# A minibinder against PorP/SprF

The starting design is a 94-residue helical minibinder set against PorP/SprF, a type IX secretion system membrane protein from Cytophagales. Structures and binding changes alike are computed, not measured.

Target: MRILRLLLCCLIPCAGFAGDDVFPIGARSWGMAHAIIAQSARESIVNNVAGIAALQDPAFFAAYHSYHGFDGLSTVAFGAVLPIKKELTSGFSVQRFGDKAYNELSMGIGVAHRINRVSLGIKVNYRQIAALTPSLSISRHAVVIEMGGLVQLSSSLYMGAHIYNLTQSGKSETDLQQIPTILRVGFMYSPSSVIRLSTELVKNTDDPMSLRYGLEYEVVPHLFLRTGFSTKPRIAHAGIGFNARNFSIDYALSSHTQLGISHHFTLAYRPLKEKKS

Starting binder: MLSKEEKFLLNQFVSNPEYMKLVKEFFKKNPSIKFKIKNGEKLSEKQQEELLKFFFKFKRKFRRSFGSEIGRFMFYVFFKMVLKNFEKFEKFIQ

Computed backbone of the complex, before any changes:
Amino acid sequence: MRILRLLLCCLIPCAGFAGDDVFPIGARSWGMAHAIIAQSARESIVNNVAGIAALQDPAFFAAYHSYHGFDGLSTVAFGAVLPIKKELTSGFSVQRFGDKAYNELSMGIGVAHRINRVSLGIKVNYRQIAALTPSLSISRHAVVIEMGGLVQLSSSLYMGAHIYNLTQSGKSETDLQQIPTILRVGFMYSPSSVIRLSTELVKNTDDPMSLRYGLEYEVVPHLFLRTGFSTKPRIAHAGIGFNARNFSIDYALSSHTQLGISHHFTLAYRPLKEKKS
Amino acid sequence: MLSKEEKFLLNQFVSNPEYMKLVKEFFKKNPSIKFKIKNGEKLSEKQQEELLKFFFKFKRKFRRSFGSEIGRFMFYVFFKMVLKNFEKFEKFIQ
């Protein structure tokens, strides 16, 4: 009981300034309202590091996110997953939110291992906030650790979990840069080879809890339609994707009743390997 | 000139009496910071620290009110209005 109380105290962040967040990356994720925690994909290097463990081929992606018509407000992201051996995969990512006057950079490397039906992963990120205006020229740095899990519960059902900022980094660096702890848990159910249904619960230290729902339908071979909904904030999402053998193109839009439409793009490349020893 | 979406976010900000009170109090306590921002002069390291504390207090408030995604956009608009468009921002907070 004393150990459990100490563990609970360690998991509850002290009252602090809520800092910067890392959004899920990729137009597929946006098209499914970010209900992607239980997914195994190349973008999992950013979204749930455990999800890269079972990937068998190298993959690279670039993503661009344009938010609600705000000029200059965007995210550019790049990432790669690089299998080391069967069931053991590494990756890296970089993303930048904002513009020249104010931006938030995150770069990280991660590794994940799958043992039977369970995948576990860890990622270490360098985060930087930079402001450059005539009056203000400053940057702040932090190191953020995240961990993820992915479990195959059946042939058609997966469960995912993820914690961002496990060590609660940024709190000792002061009121200037506070990085939240984020907990995510969710499921993905595939009733057929062409349908994926996803749900996710997300809790940030200072945010209301949010539920996310996503649907993906492969309407014809290689062509995907996506839709999703979140509760906090209430946002509807839609997306389309095309998966060729060695590349993918994804697009999504999100609609907020007051802010309008945001646009999301991903281009991915998977080198083809013909060499089976 | 502000876009339609930027005007919406700014109106959400200025319609909140608590936010406006905090902004007015900060610039009353820090008239040198206000002067330097208005004139495009570089702040001292201590002044920059104080200004960043002020901004990050609002980042947390925006996240609590609007969630992390929209709150991040609110913060970005607020940051740019204060530091790059202070004359326009000052008109909205009068």

Binder helix 5 lies along target Phe23, Phe70, Leu73 and Tyr102. Helix 4 meets target Leu136, Ile138 and several charged residues, while helix 1 rests on target Phe70 and Leu259. Edits always refer to the binder.

## Helix 5 and its flanks

Round 1 is Phe75Tyr/Lys84Met. Phe75 rests on target Tyr102, and Lys84 only grazes target Ala101 and Thr133. The predicted call: binding is flat. Tyr75 keeps the ring contact and Met84 settles on target Thr133, but helix 4 loses some contacts. The starting design stays.

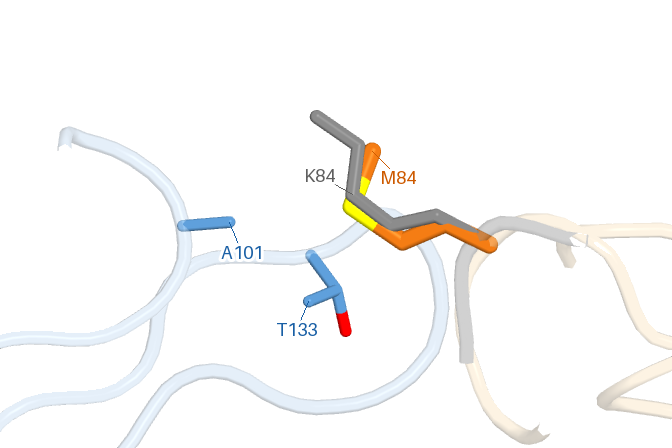
Lys84Met near target Ala101 and Thr133, with the old side chain gray, the new one orange and target residues blue. Here and below, any dashes link polar atoms that lie close in one sampled model; the description keeps to bonds found in a majority of the models.

Round 2 is Arg72Lys/Tyr76Trp. Arg72 lies on target Phe23 and Phe97 and pairs with Glu104; Tyr76 touches target Leu73 and hydrogen-bonds to Asp99. With these edits, the binder is expected to bind more avidly, and both carry forward. Lys72 keeps the salt bridge and adds a hydrogen bond to the backbone of target Asp21. Trp76 retains the tyrosine's contacts and reaches target Phe70. The larger ring may cover more nonpolar surface, though neither edit is tested alone.

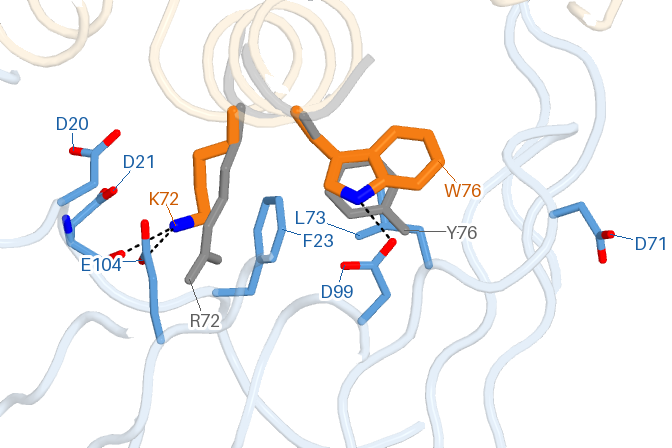
Arg72Lys/Tyr76Trp with target Asp21, Phe23, Leu73, Asp99 and Glu104.

Round 3 is Glu5Pro/Phe73Leu. Glu5 touches target Gly69, Phe70 and Leu259; Phe73 sits among target Phe23, Tyr67, His68, Phe70 and Leu73. The computed verdict is neutral, so neither is kept. Pro5 holds target Phe70 and Leu259. The new leucine retains only target Tyr67 and Phe70, which may be enough here.

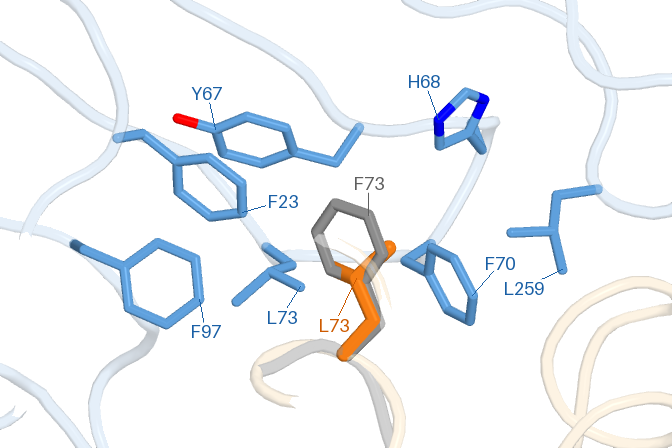
Phe73Leu among target Phe23, Tyr67, His68, Phe70 and Leu73.

Round 4 is Lys42Tyr/Lys72Phe. Lys42 skims the target loop around Ser135, while Lys72 pairs with target Glu104. The edits sharply lower predicted affinity. Tyr42 meets target Ser137, and Phe72 lies against target Phe23, Leu73, Phe97 and Tyr102 but forfeits the salt bridge and backbone hydrogen bond. Greasy contact probably cannot replace that charge pairing, although Tyr42 may share the blame.

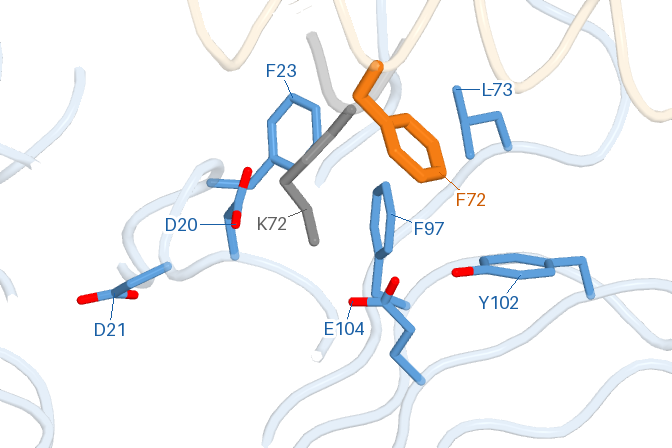
Lys72Phe with target Asp21, Phe23, Phe97, Tyr102 and Glu104.

Round 5 is Phe8Tyr/Ser68Pro. Phe8 leans on target Gln258 and Leu259; Ser68 hydrogen-bonds to target Asp21 and, through its backbone, Asp207. The variant keeps its modelled affinity and is set aside. Tyr8 preserves the packing, while Pro68 gives up the hydrogen bonds, suggesting they are dispensable.

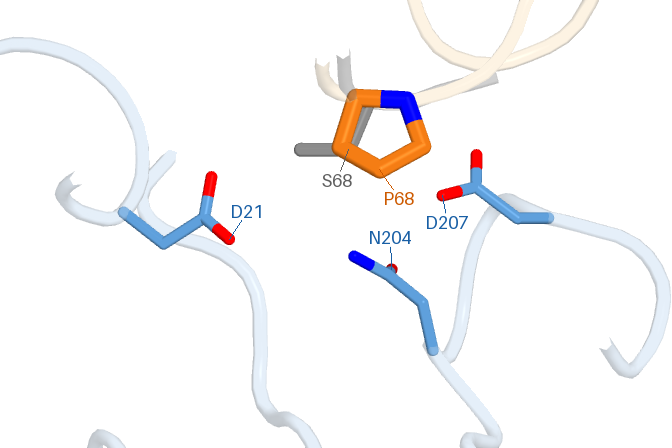
Ser68Pro beside target Asp21, Asn204 and Asp207.

Round 6 is Gly67Tyr/Val77Phe. Gly67, in the loop before helix 5, hardly reaches target Asp207, and Val77 touches target Phe70. The prediction places this pair below the running best. The new tyrosine finds target Pro208, Lys232 and Pro233, but Phe77 has no lasting contact. The ring may be too bulky for the valine's spot, or the loop may need glycine's flexibility.

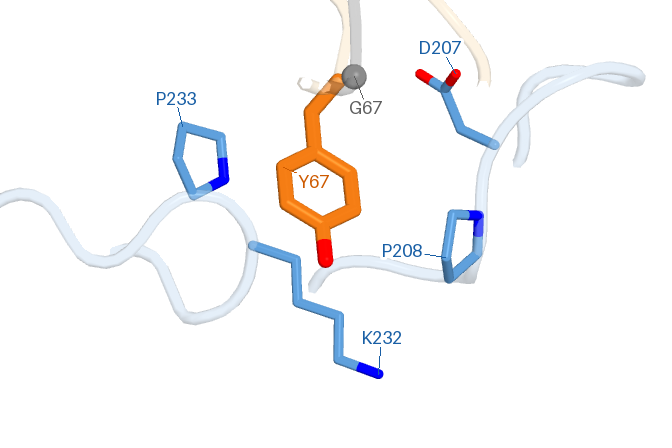
Gly67Tyr with target Asp207, Pro208, Lys232 and Pro233.

## Around target Phe70, Asp99 and Tyr102

Round 7 is Glu5Pro/Lys80His. Glu5 lies on target Gly69, Phe70 and Leu259; Lys80 has had no stable partner since losing target Asp99 in round 2. The computed call: binding is up, and this becomes the running best. Pro5 packs as in round 3, and His80 hydrogen-bonds to target Asp99. That bond is a plausible source of the gain, given the earlier tie with Pro5, but neither edit is isolated.

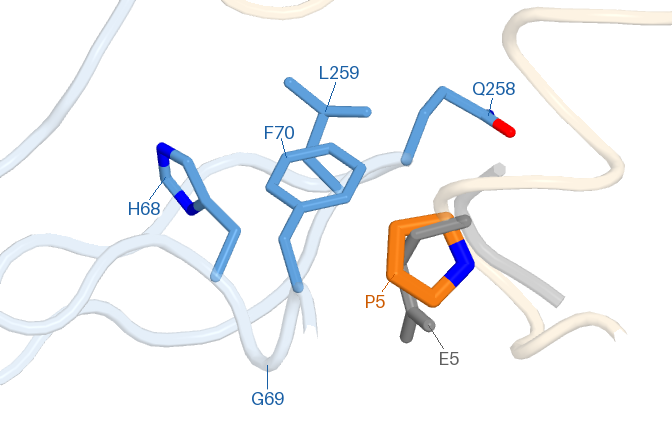
Glu5Pro beside target Gly69, Phe70 and Leu259.

Round 8 is Lys72Arg/Phe73Leu. Lys72 pairs with target Glu104, and Phe73 occupies the patch around target Tyr67 and Phe70. The binder is predicted to bind much as before, so the running best stands. Arg72 keeps the salt bridge, and leucine again makes do with a smaller footprint. Both swaps appear to preserve the chemistry that matters.

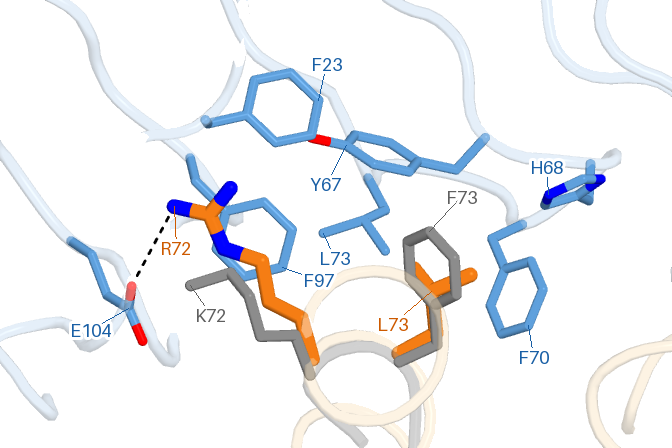
Lys72Arg/Phe73Leu with target Phe23, Tyr67, Phe70, Phe97 and Glu104.

Round 9 is Phe75Ala/Val77Phe. The old residues touch target Tyr102 and Phe70, respectively. The modelled verdict is a loss. Neither replacement holds a steady contact. Alanine is presumably too short to reach the target's tyrosine, and Phe77 again fails to take over from valine.

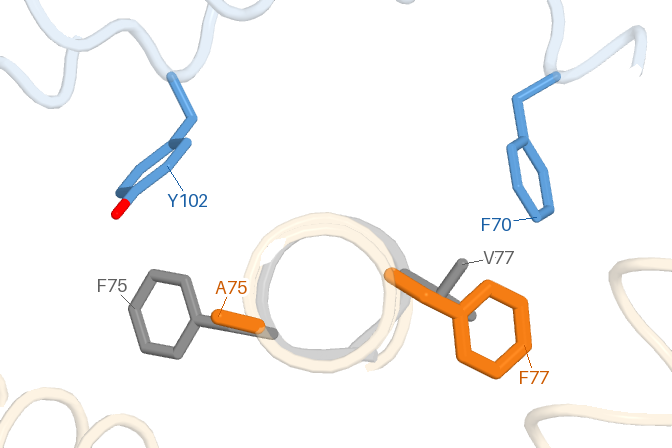
Phe75Ala/Val77Phe with target Phe70 and Tyr102.

## The charged face around target Asp21 and Glu104

Round 10 is Leu52Phe/Lys72Arg. Leu52, on helix 4, lies against target Ile138 and Arg140; Lys72 pairs with target Glu104. The edits leave predicted affinity about unchanged and are not kept. Phe52 covers the same residues, and Arg72 keeps the salt bridge while also reaching target Asp20 and the Asp21 backbone. Both sites seem to accept a larger residue of similar character.

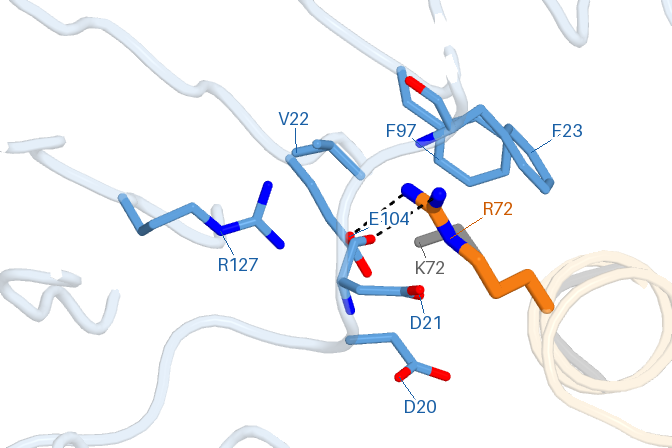
Lys72Arg with target Asp20, Asp21, Phe23, Phe97 and Glu104.

Round 11 is Glu6Gln/Lys72Arg. Glu6 touches target Phe70, and Lys72 again starts from its salt bridge. The variant retains its computed affinity, leaving the running best in place. Gln6 packs as glutamate does, so that charge seems unimportant, and Arg72 repeats its round 10 contacts. These recurring ties with arginine hint that Trp76 drives the predicted gain in round 2.

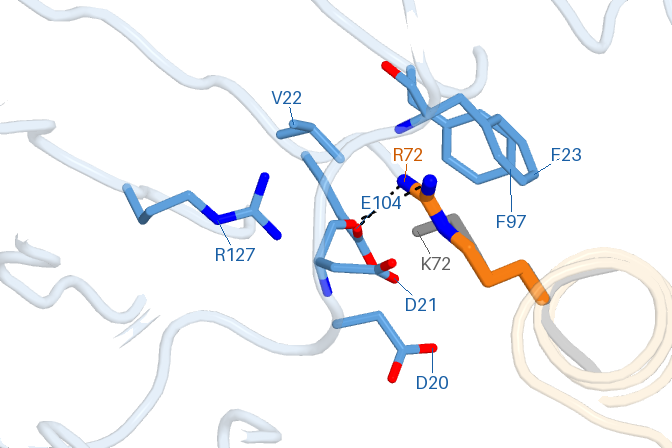
Lys72Arg among target Asp21, Phe23, Glu104 and Arg127.

Round 12 is Pro5Gln/Glu69Arg. Pro5 rests on target Phe70 and Leu259, Glu69 on target Phe23 and Pro233. The prediction puts this variant below the running best. Gln5 keeps the packing and hydrogen-bonds to the backbone of target His68. Arg69 bonds with target Asp21 and His34 but leaves Pro233 and approaches Arg212. Repulsion there, along with Trp76 slipping off target Phe70, may outweigh the new bonds.

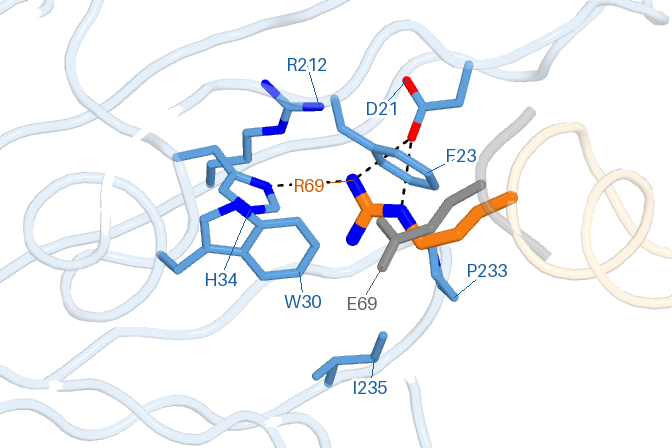
Glu69Arg with target Asp21, Phe23, His34, Arg212 and Pro233.

Round 13 is Ser68Gly/Lys72Gln. Ser68 hydrogen-bonds to target Asp21, and Lys72 spans target Phe23, Phe97 and Glu104. The predicted call: binding is down. Gly68 makes a backbone hydrogen bond to target Asp207, while Gln72 keeps only target Phe23. Since position 68 tolerates proline in round 5, the missing positive charge is the likelier cause, echoing round 4.

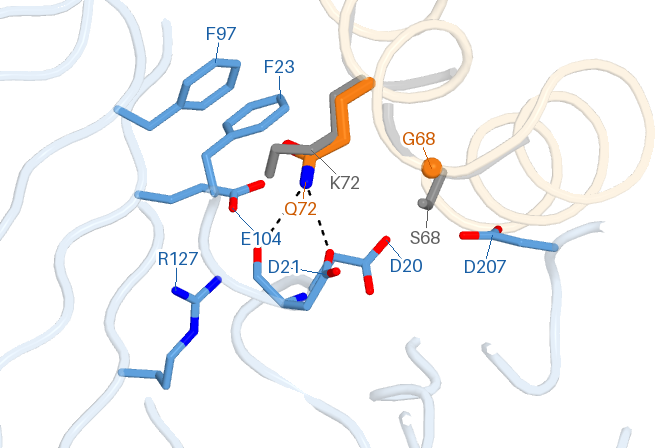
Ser68Gly/Lys72Gln with target Asp21, Phe23, Phe97, Glu104 and Asp207.

## The target's Thr133 to Arg140 stretch

Round 14 is Phe75Met/Leu83Phe. Phe75 sits on target Tyr102, Leu83 on target Thr133 and Leu136. With these edits, the binder is expected to bind less avidly. Phe83 keeps the leucine's partners, but Met75 scarcely reaches the tyrosine. Together with rounds 1 and 9, this suggests that position 75 needs a ring, though Phe83 could also contribute.

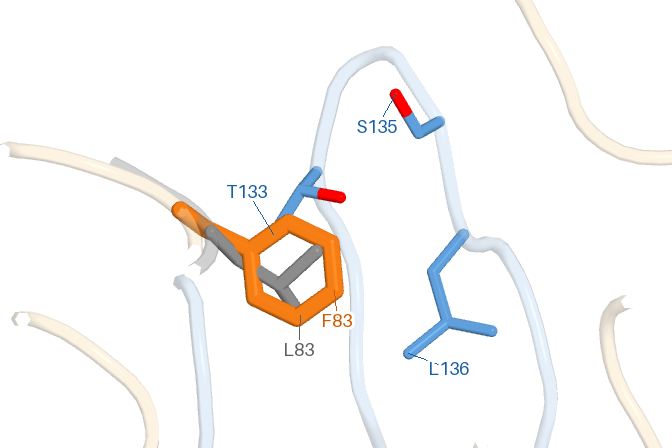
Leu83Phe beside target Thr133, Ser135 and Leu136.

Round 15 is Leu83Trp/Lys84Tyr. Leu83 contacts target Thr133 and Leu136, while Lys84 only brushes the surface. The computed verdict is a loss. Trp83 adds target Ser135 and Tyr84 meets target Ala101, yet binder Leu51 leaves target Leu136. The contacts do not clearly explain the drop; bulky rings may crowd this loop.

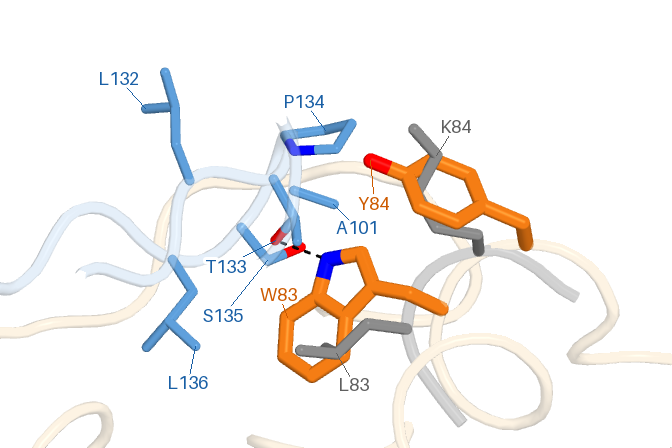
Leu83Trp/Lys84Tyr with target Ala101, Thr133, Ser135 and Leu136.

Round 16 is Lys36Arg/Leu52Lys. The Lys36 backbone hydrogen-bonds to target Ser135, and Leu52 lies on target Ile138 and Arg140. The edits lower predicted affinity. Arg36 loses the hydrogen bond, and helix 1 sheds some packing. Lys52 touches target Leu136 and Ile138 but brings positive charge close to Arg140, probably a poor match for a site that accepts leucine or phenylalanine.

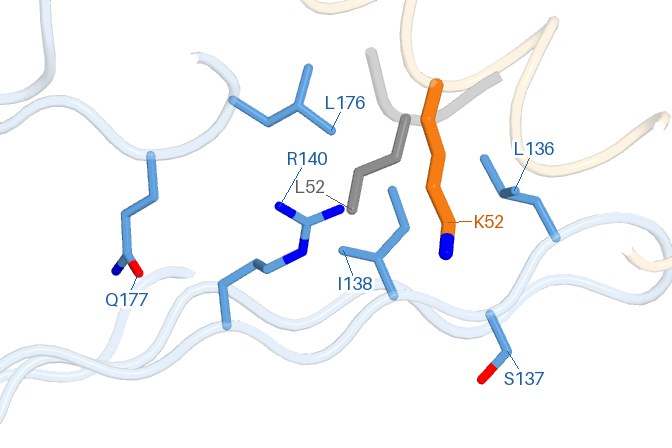
Leu52Lys with target Leu136, Ile138 and Arg140.

## What the target favors

The overall best is the round 7 design, carrying Glu5Pro/Arg72Lys/Tyr76Trp/Lys80His. It is predicted to bind far better than the start, with a confidently modelled interface.

Final binder: MLSKPEKFLLNQFVSNPEYMKLVKEFFKKNPSIKFKIKNGEKLSEKQQEELLKFFFKFKRKFRRSFGSEIGKFMFWVFFHMVLKNFEKFEKFIQ

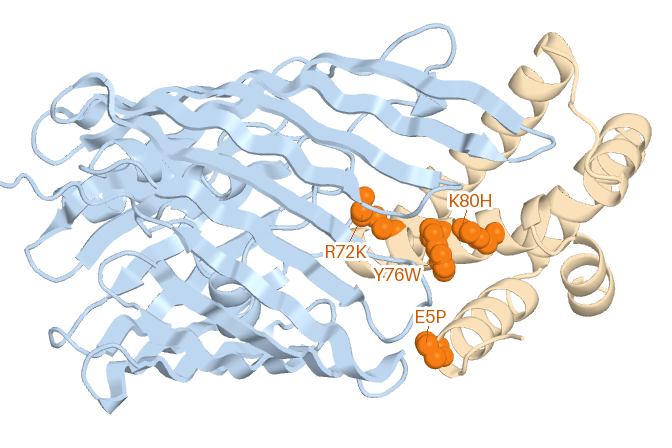
The final complex, target pale blue and binder pale orange, with side chains that differ from the start as orange spheres.

Every round pairs edits, so individual preferences are inferred. The predictions favor a helix 5 with lysine or arginine at 72 facing target Glu104, and an aromatic ring at 75 against target Tyr102. They favor tryptophan at 76, spanning target Phe70, Leu73 and Asp99, with histidine at 80 bonding to the same aspartate. Phenylalanine or leucine serves at 73 and at 52. On helix 1, Pro5, an aromatic at 8 and Leu9 cover the patch around target Phe70 and Leu259.

The predictions disfavor an uncharged residue at 72, loss of the ring at 75, and positive charge at 52 or 69 near the target's arginines. Large rings at 67, 77 and 83 appear only in variants predicted to bind worse, even where they add contacts, so glycine, valine and leucine are the safer choices there.